# Fitting a minibinder to the edge of a C-type lectin domain protein

An exposed stretch of protein chain poses a mixed chemical problem. Its backbone offers hydrogen bonds that demand precise alignment, while its greasy side chains need cover and its charged ones need water or a polar partner. The site here, on a mammalian C-type lectin domain-containing protein, combined all of these.

The target sequence: MVAEVDSRGSHQHHSSSREHSHEAICFVCNTCPEKWINFQRKCYYFGKGTKQWVHARYACEDMEGQLVSIHSLEEQDFLTKHASHTGSWIGLRNLDLKGEFVWVDGSHVDYSNWAPGEPTSRSQGEDCVMMRGSGHWNDAFCDRELGAWVCDRLATCTPPASEGSAESVGPDSRRGPDGRLPAPSAPLHS

The starting binder, 63 residues long: MYMIKREGLYITLYEVDDNGEKKKLFRAPRSQSDVFLKQFLKLIPNASDEVLQMVEDFLEKNQ

This is the structural model for those sequences.
């Protein structure tokens, strides 16, 4: 009965941190400030209070964000779910030269969700864009007052939570079982 | 999720989606860790100090 109990005696040099470093490291970008909501790699703030478009833009900038830009159906669905029923300012505006709408954060316009018949072709080149409670967009005069606006910013990238996270600790897939000893449960290795 | 991986003489930054599929964002020779770090900071300006330390440590072992 030769048990390999001596395998532990060889611990010691270099705390063995080096063997994990030749594979890869990972991190996630989903950490947001208080009162901001994460979706994918961005944080969103759903602002309330009556503002014209430019004042909504300044409010977002004061919180180190920008009026939201929208780049996918999935992002739009998220926004629709959280946004004000009465309409919200978003970060799209007309440059007033040829009716070209751009995101104020400089990102590419690669998605749109205009309501039928929008934008109206008689915009005077100052058109700002609001999102309706339905999620569809329409252009509006920039001095219109809306009771809501949406900001975004990049989420902070942090290391992934370790298995010490309180809620996910138990599902270690290999949990060798614990239902045996009521005292300590042996940690599972994966 | 993002992943930085050593692959032969290179180190590569990947974006990993919810299905686990990797999209290569850029790579640099392992001997040019300063080039990698500059590209990394341009692409991910929102890394926390903790992530920056992880990346720097990973790059030092690369040399």
């Amino acid at each position: 009965m030769v048990a390999e109990v001596d395998s532990r005696g060889s611990h010691q040099h270099h705390s063995s941190s080096r063997e994990h470093s030749h594979e890869a490291i990972c991190f996630v970008c989903n950490t947001c400030p208080e009162k901001w909501i994460n979706f994918q790699r961005k944080c969103y703030y759903f602002g309330k209070g009556t503002k014209q478009w430019v004042h909504a833009r300044y409010a977002c900038e004061d919180m180190e964000g920008q009026l939201v830009s929208i780049h996918s159906l999935e992002e739009q669905d998220f926004l629709t779910k959280h946004a004000s029923h009465t309409g919200s300012w978003i970060g799209l505006r007309n440059l007033d030269l040829k009716g070209e709408f751009v995101w104020v954060d400089g990102s590419h316009v690669d998605y749109s969700n205009w309501a039928p018949g929008e934008p109206t072709s008689r915009s005077q080149g100052e058109d700002c864009v609001m999102m309706r409670g339905s999620g569809h967009w329409n252009d509006a005069f920039c001095d219109r007052e809306l009771g809501a606006w949406v900001c975004d910013r990049l989420a902070t990238c942090t290391p992934p939570a370790s298995e010490g996270s309180a809620e996910s600790v138990g599902p270690d897939s290999r949990r060798g079982p614990d239902g045996r000893l009521p005292a300590p449960s042996a940690p599972l290795h994966s | 999720m993002y992943m930085i991986k050593r692959e032969g003489l290179y180190i590569t930054l990947y974006e990993v989606d919810d299905n686990g599929e990797k999209k290569k964002l850029f790579r640099a020779p392992r001997s040019q860790s300063d080039v990698f770090l500059k590209q990394f900071l341009k692409l991910i300006p929102n890394a926390s100090d903790e992530v920056l330390q992880m990346v720097e440590d990973f790059l030092e072992k690369n040399q």

In the starting model, the binder's first strand paired with the target strand running from Ala24 to Cys29, close to target Arg41. A binder loop and the second helix met another target segment, Leu154 to Pro159.

All structures and binding outcomes here were computed, with nothing measured in the lab. At each step, a script mutated the best binder so far, called the reference, and the variant was compared with it.

## Step 1: Tyr2 to Gln, Arg6 to Phe, Lys61 to Tyr

Binder Tyr2 paired its backbone with target Phe27, lay against Phe27, Cys29 and Arg41, and hydrogen-bonded to Arg41. Arg6 grazed target His22 and Glu23, and Lys61 had no lasting contact. Predicted binding was weaker with the three mutations.

Gln2 kept the strand pairing and bonded to the Cys29 backbone, but let go of Arg41. Phe6 brushed Glu23 and Tyr61 reached target Ser21. Losing Arg41 may have mattered, though the mutations could not be separated.

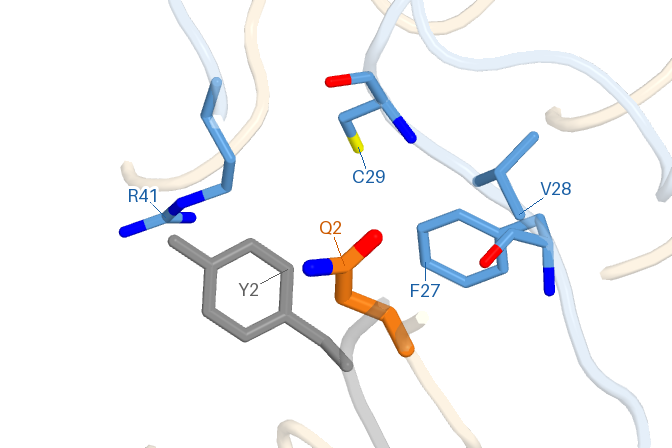
Tyr2 to Gln beside target Phe27, Val28, Cys29 and Arg41, with the old side chain gray, the new one orange and target residues blue. Each close-up shows one of several predicted models, with close polar atoms joined by dashes; the description keeps to bonds found in a majority of the models.

## Step 2: Arg6 to Lys

Arg6, on the binder's first strand, only skimmed target His22 and Glu23. The lysine variant scored level with the reference and was not kept.

Lys6 formed a backbone hydrogen bond with Glu23, while binder Asn46 stopped resting on target Ala155. Either long, positive side chain apparently suited this spot.

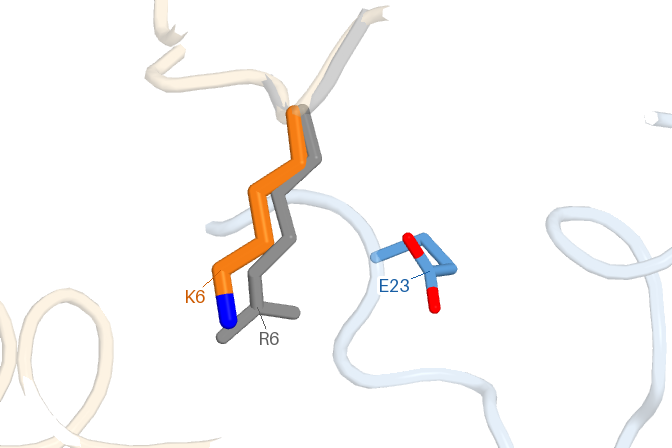
Arg6 to Lys beside target Glu23.

## Step 3: Glu21 to Asn, Lys22 to Glu, Lys23 to Leu

These residues on the binder's third strand had no steady hold on the target. Replacing them was predicted to be harmless, but brought no gain.

The new side chains stayed clear of the target too. The binder shifted, loosening its Met3 from target Cys26 and its Lys5 from target Ala24, without evident cost.

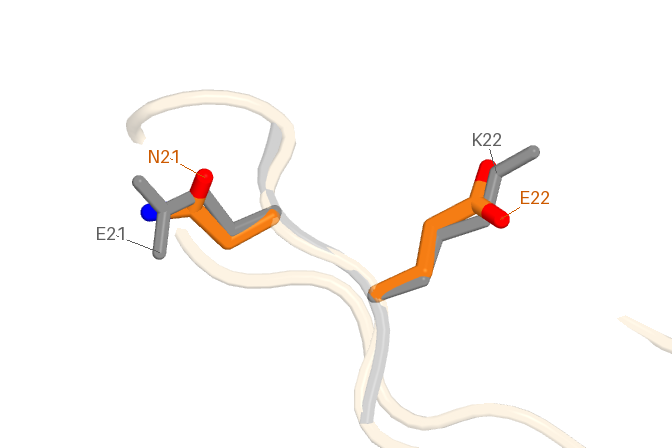
Glu21 to Asn and Lys22 to Glu, with no target residue close enough to show.

## Step 4: Tyr2 to Trp, Ala47 to Phe, Lys61 to Arg

Tyr2 lay against target Phe27, Cys29 and Arg41, Ala47 in the binder's loop brushed target Cys157, and Lys61 was free. This variant scored far below the reference.

No reliable bound arrangement emerged, so there were no new contacts to read. Crowding by the larger rings is one possible explanation.

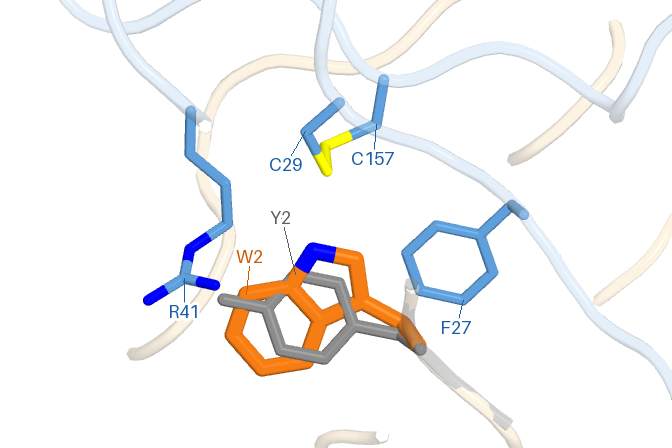
Tyr2 to Trp with target Phe27, Cys29, Arg41 and Cys157.

## Step 5: Met54 to Leu

From the binder's second helix, Met54 touched target Ile25 and Pro159. Leucine left predicted binding essentially unchanged, and the reference stood.

Leu54 held Pro159 but no longer reached Ile25. A nonpolar side chain of similar size seemed sufficient here.

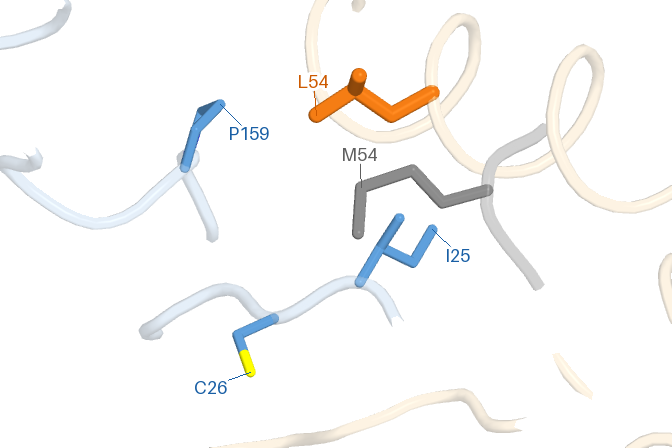
Met54 to Leu near target Ile25, Cys26 and Pro159.

## Step 6: Phe58 to Tyr

One helical turn further along, binder Phe58 covered target Glu23, Ala24 and Ile25. Adding a hydroxyl was predicted to be neither helpful nor harmful.

Tyr58 kept that packing and hydrogen-bonded to the Glu23 backbone. Such a bond may merely replace one with water, which would explain the lack of gain.

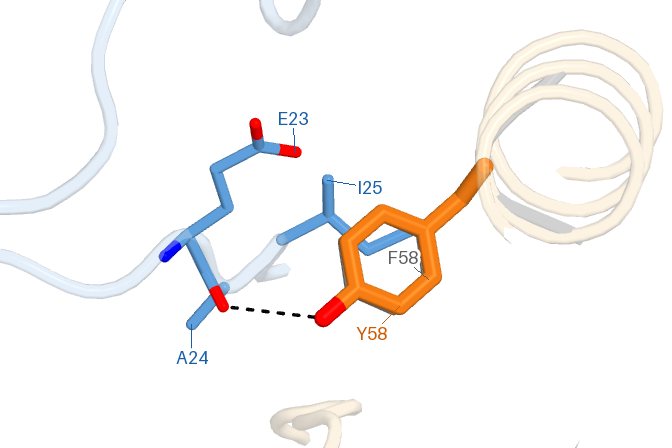
Phe58 to Tyr against target Glu23, Ala24 and Ile25.

## Step 7: Met54 to Tyr

Met54, still in contact with target Ile25 and Pro159, now became aromatic. The mutation was predicted to destabilize the complex severely.

Tyr54 touched both residues and target Pro160 as well, but the binder moved, and its Asn46 came off target Ala155. Since leucine was tolerated, the likely trouble was a bulky, rigid ring with a polar tip in a space better suited to an aliphatic chain.

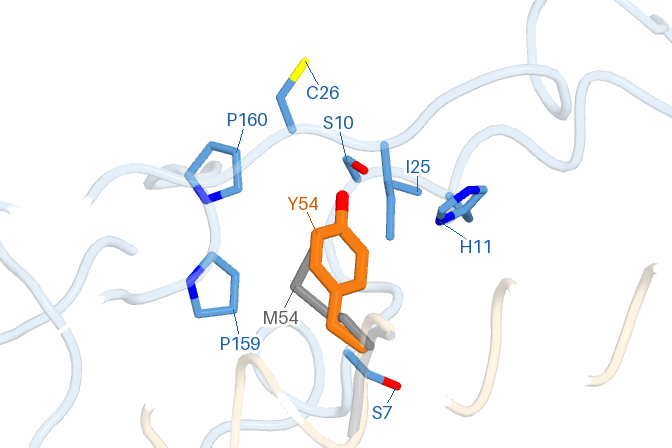
Met54 to Tyr with target residues including Ile25, Cys26, Pro159 and Pro160.

## Step 8: Met1 to Val

The binder's first residue rested on target Cys26 and Val28. With valine there, it scored about the same, so methionine stayed.

Val1 touched the same residues, suggesting that a short hydrophobic side chain covered this patch adequately.

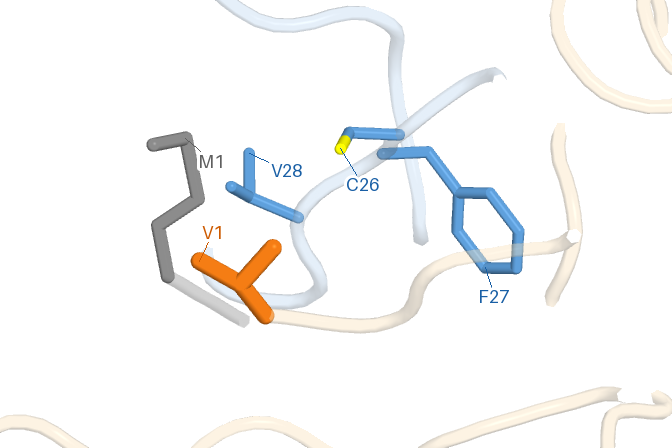
Met1 to Val beside target Cys26, Phe27 and Val28.

## Step 9: Glu15 to Asp

Glu15, on the binder's second strand, formed a salt bridge with target Arg41. Shortening it was predicted to stabilize the complex, and this variant became the reference.

Asp15 kept the salt bridge, while the binder resettled and its Asn46 stopped packing on target Ala155. The contacts alone do not explain the gain. With one fewer rotatable bond, aspartate may give up less freedom when it holds the arginine.

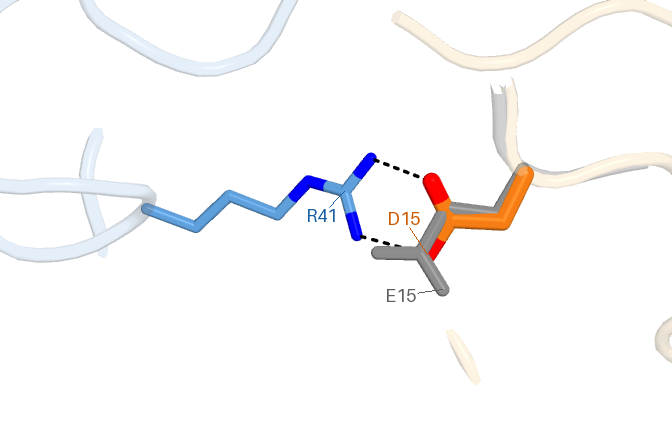
Glu15 to Asp facing target Arg41.

## Step 10: Lys42 to Arg

Lys42, in the binder's first helix, made no regular contact with the target. The swap made no real difference to predicted binding and was set aside.

Arg42 kept the same charge and likewise found no steady partner.

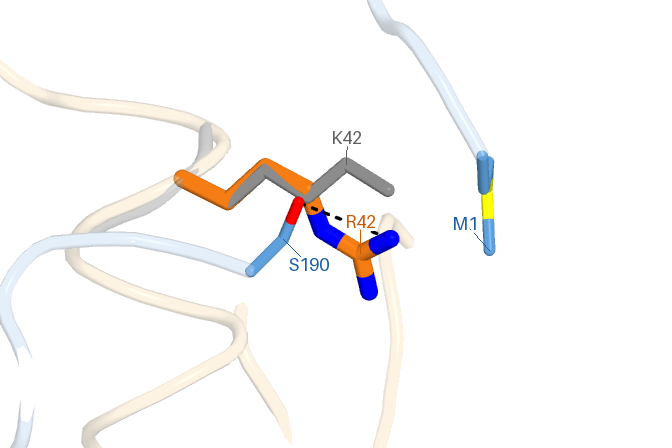
Lys42 to Arg, with target Met1 and Ser190 drawn.

## Step 11: Tyr2 to Trp, Arg6 to Pro, Asp49 to Phe

Binder Tyr2 was hydrogen-bonded to target Arg41, Arg6 lightly touched target Ser21 and Glu23, and Asp49 in the second helix had no partner. The resulting design was expected to be a much weaker binder.

Trp2 preserved tyrosine's packing and strand pairing but lacked its bond to Arg41. Pro6 and Phe49 only grazed the target, and binder Asn46 lost its backbone bond with target Cys157. Proline, having no backbone NH, could also have disturbed the strand, so tryptophan cannot take the blame alone.

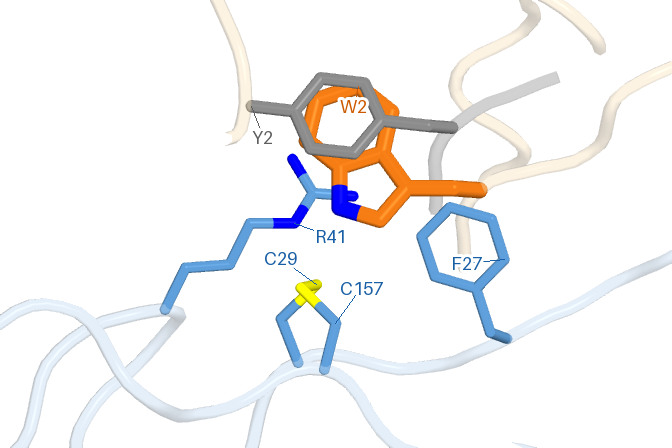
Tyr2 to Trp among target Phe27, Cys29, Arg41 and Cys157.

## Step 12: Tyr2 to Arg, Arg6 to Lys, Gln53 to Glu

Tyr2 spanned target Phe27, Cys29 and Arg41, Arg6 skimmed target Ser21 and Glu23, and Gln53 stood clear. Together, the mutations were predicted to be harmful.

Arg2 lost Cys29 and the hydrogen bond to Arg41, placing a positive charge beside that arginine instead. Lys6 again bonded to the Glu23 backbone, and Glu53 touched nothing steadily. As Lys6 had been harmless earlier, position 2 was the leading suspect.

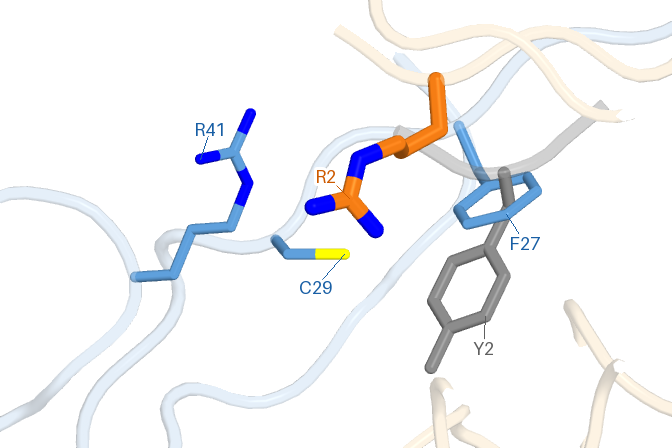
Tyr2 to Arg near target Phe27, Cys29 and Arg41.

## Step 13: Ala47 to Val

Ala47, in the binder's loop, was just within reach of target Cys157. The valine variant scored on a par with the reference and was not adopted.

Val47 settled more fully onto Cys157. There was evidently room for a little more bulk, but no reward for it.

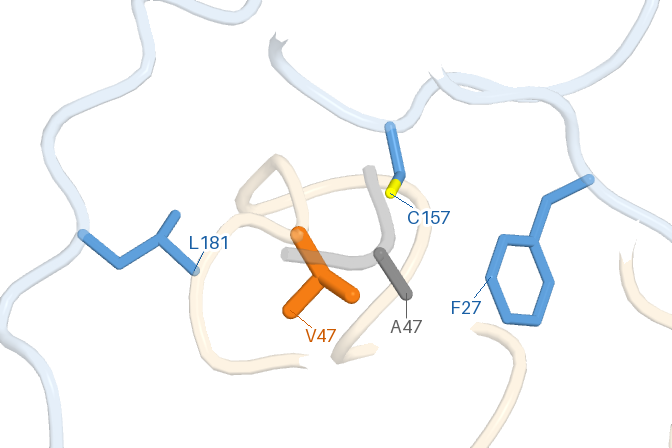
Ala47 to Val with target Phe27, Cys157 and Leu181.

## Step 14: Ile4 to Gln, Ile44 to Leu, Glu50 to Asp

Binder Ile4 paired its backbone with target Ile25 and nestled against Ile25 and Phe27. Ile44 also touched Phe27, and Glu50 lay on target Pro159. Predicted binding became far weaker.

Gln4 barely reached target Ala24, and the pairing unravelled: binder Tyr2 lost its backbone bond with Phe27, and Met1 left target Cys26 and Val28. Leu44 added target Cys29 and Cys157, while Asp50 stayed on Pro159. A polar residue facing the greasy Ile25–Phe27 patch is the likeliest cause, though it was not tested alone.

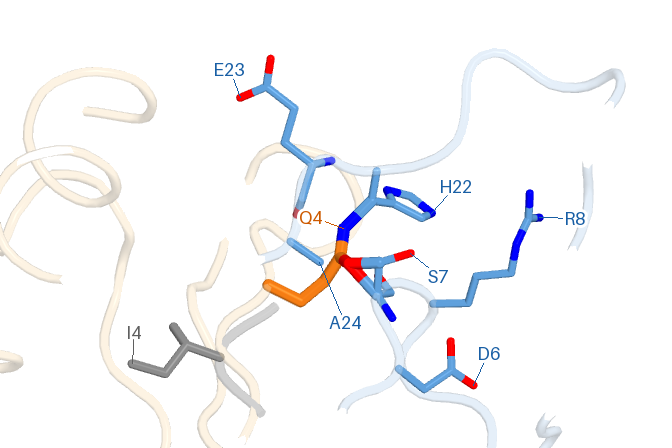
Ile4 to Gln with target residues including His22, Glu23 and Ala24.

## Step 15: Tyr2 to Lys

This time Tyr2, with its contacts to target Phe27, Cys29 and Arg41, was replaced on its own. The variant scored below the reference.

Lys2 retained only its packing and backbone bond with Phe27. Binder Asp15 also lost its salt bridge with Arg41. Tyrosine probably helps position that arginine with both ring and hydroxyl, a combination none of the replacements offered.

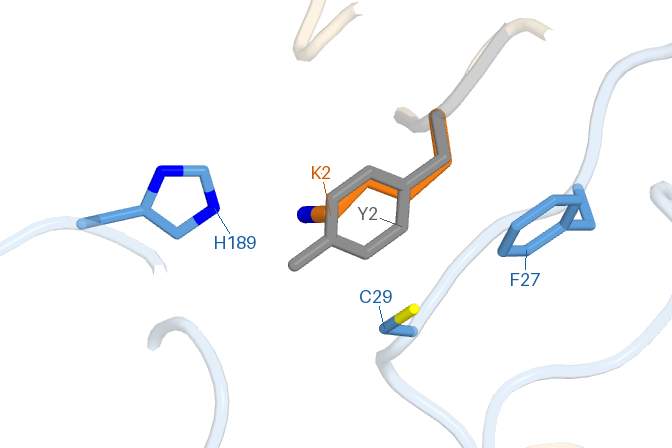
Tyr2 to Lys near target Phe27, Cys29 and His189.

## Step 16: Tyr2 to Gln, Phe58 to Tyr, Lys61 to Ala

Binder Tyr2 reached from target Phe27 to Arg41, Phe58 covered target Glu23 through Ile25, and Lys61 had no stable contact. The combination was predicted to destabilize the complex.

Gln2 held only Phe27. Tyr58 bonded to the Glu23 backbone but slipped off Ala24, and Ala61 stayed clear. With Tyr58 previously harmless, suspicion again fell on losing Tyr2.

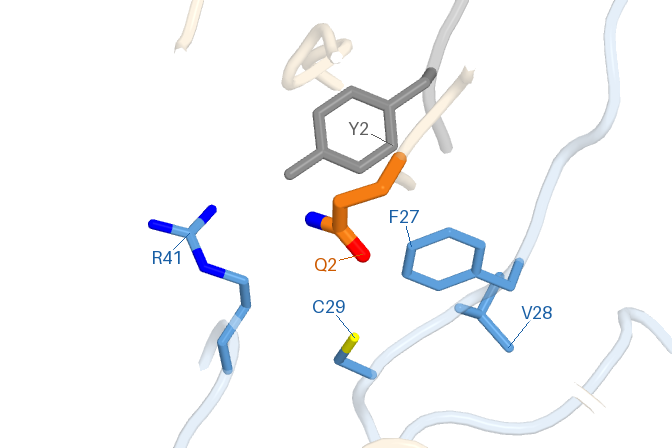
Tyr2 to Gln beside target Phe27, Val28, Cys29 and Arg41.

## Step 17: Leu41 to Lys, Lys42 to Arg, Leu43 to Ile

None of these neighbors in the binder's first helix touched the target consistently. The variant was expected to be a stronger binder, and it replaced the reference with all three mutations.

The new residues made no steady contacts either, so direct interactions cannot explain the gain. The binder did shift, perhaps through a change in how the helix supported the following loop. Arg42 alone had made no difference, pointing to the other mutations or the combination.

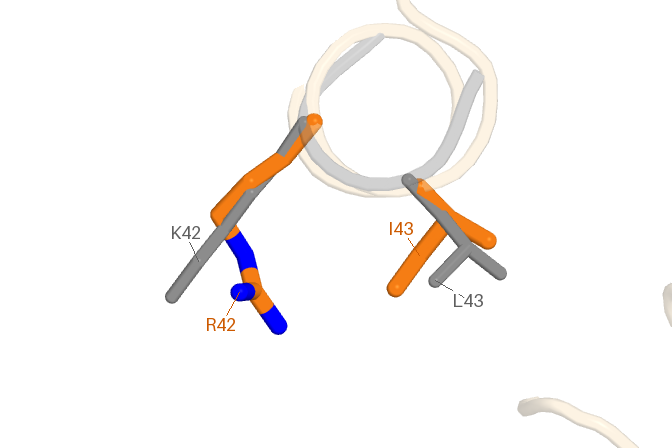
Lys42 to Arg and Leu43 to Ile, with no target residue near enough to draw.

## Step 18: Met3 to Tyr

Met3, in the binder's paired strand, lay over target Ala24 and Cys26. Tyrosine was predicted to be harmless but no improvement, leaving the reference in place.

Tyr3 covered the same residues, so this side of the strand seemed open enough for a ring.

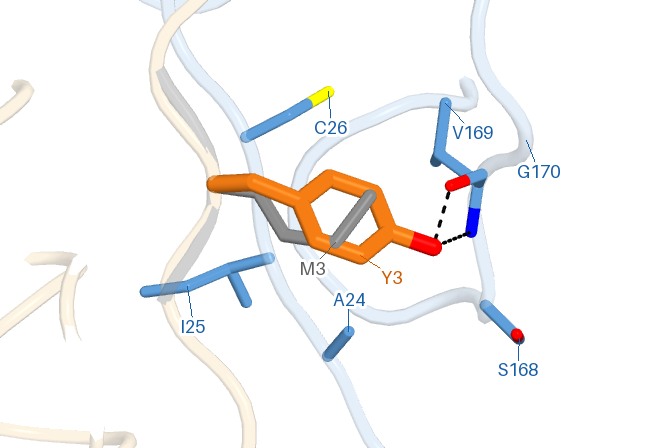
Met3 to Tyr with target residues including Ala24, Ile25 and Cys26.

## The resulting design

The best design came from step 17 and carried Glu15 to Asp, Leu41 to Lys, Lys42 to Arg and Leu43 to Ile. Its predicted binding was far stronger than that of the starting binder, and its interface was modelled with confidence.

The final sequence: MYMIKREGLYITLYDVDDNGEKKKLFRAPRSQSDVFLKQFKRIIPNASDEVLQMVEDFLEKNQ

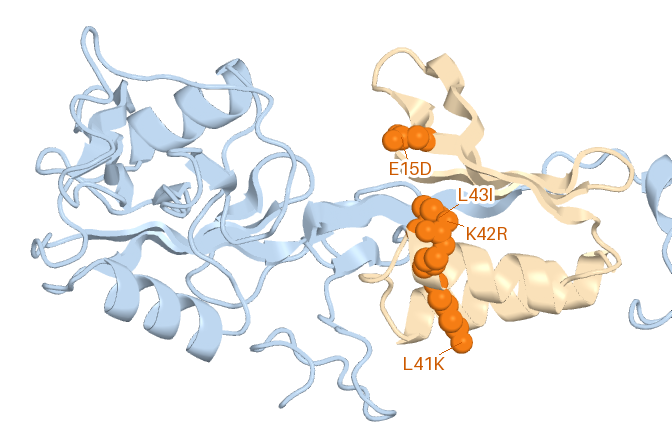
The whole final complex, with the target pale blue, the binder pale orange and the side chains that differ from the start as orange spheres.

## What this target wants from a binder

The predictions favored a binder strand paired with target Ile25 and Phe27, with tyrosine at position 2 and a hydrophobic residue such as isoleucine at position 4. Target Arg41 was best served by Tyr2 together with an acid at position 15, where aspartate scored above glutamate.

Around that strand, binder Phe40, Val51, Met54 and Phe58 covered the nonpolar surface of target Ile25, Phe27 and Pro159. Position 54 accepted methionine or leucine, and position 58 phenylalanine or tyrosine. Binder Asn46 and Ser48 hydrogen-bonded to the target backbone at Cys157, though neither was mutated. Positions 1, 3, 6 and 47 tolerated some variation, and changes in the first helix were predicted to help without touching the target.

The predictions argued against replacing Tyr2, including with a positive residue beside Arg41, against tyrosine at position 54 and, less certainly, against a polar residue at position 4. They favored preserving the strand pairing and the hold on Arg41 over simply adding contacts.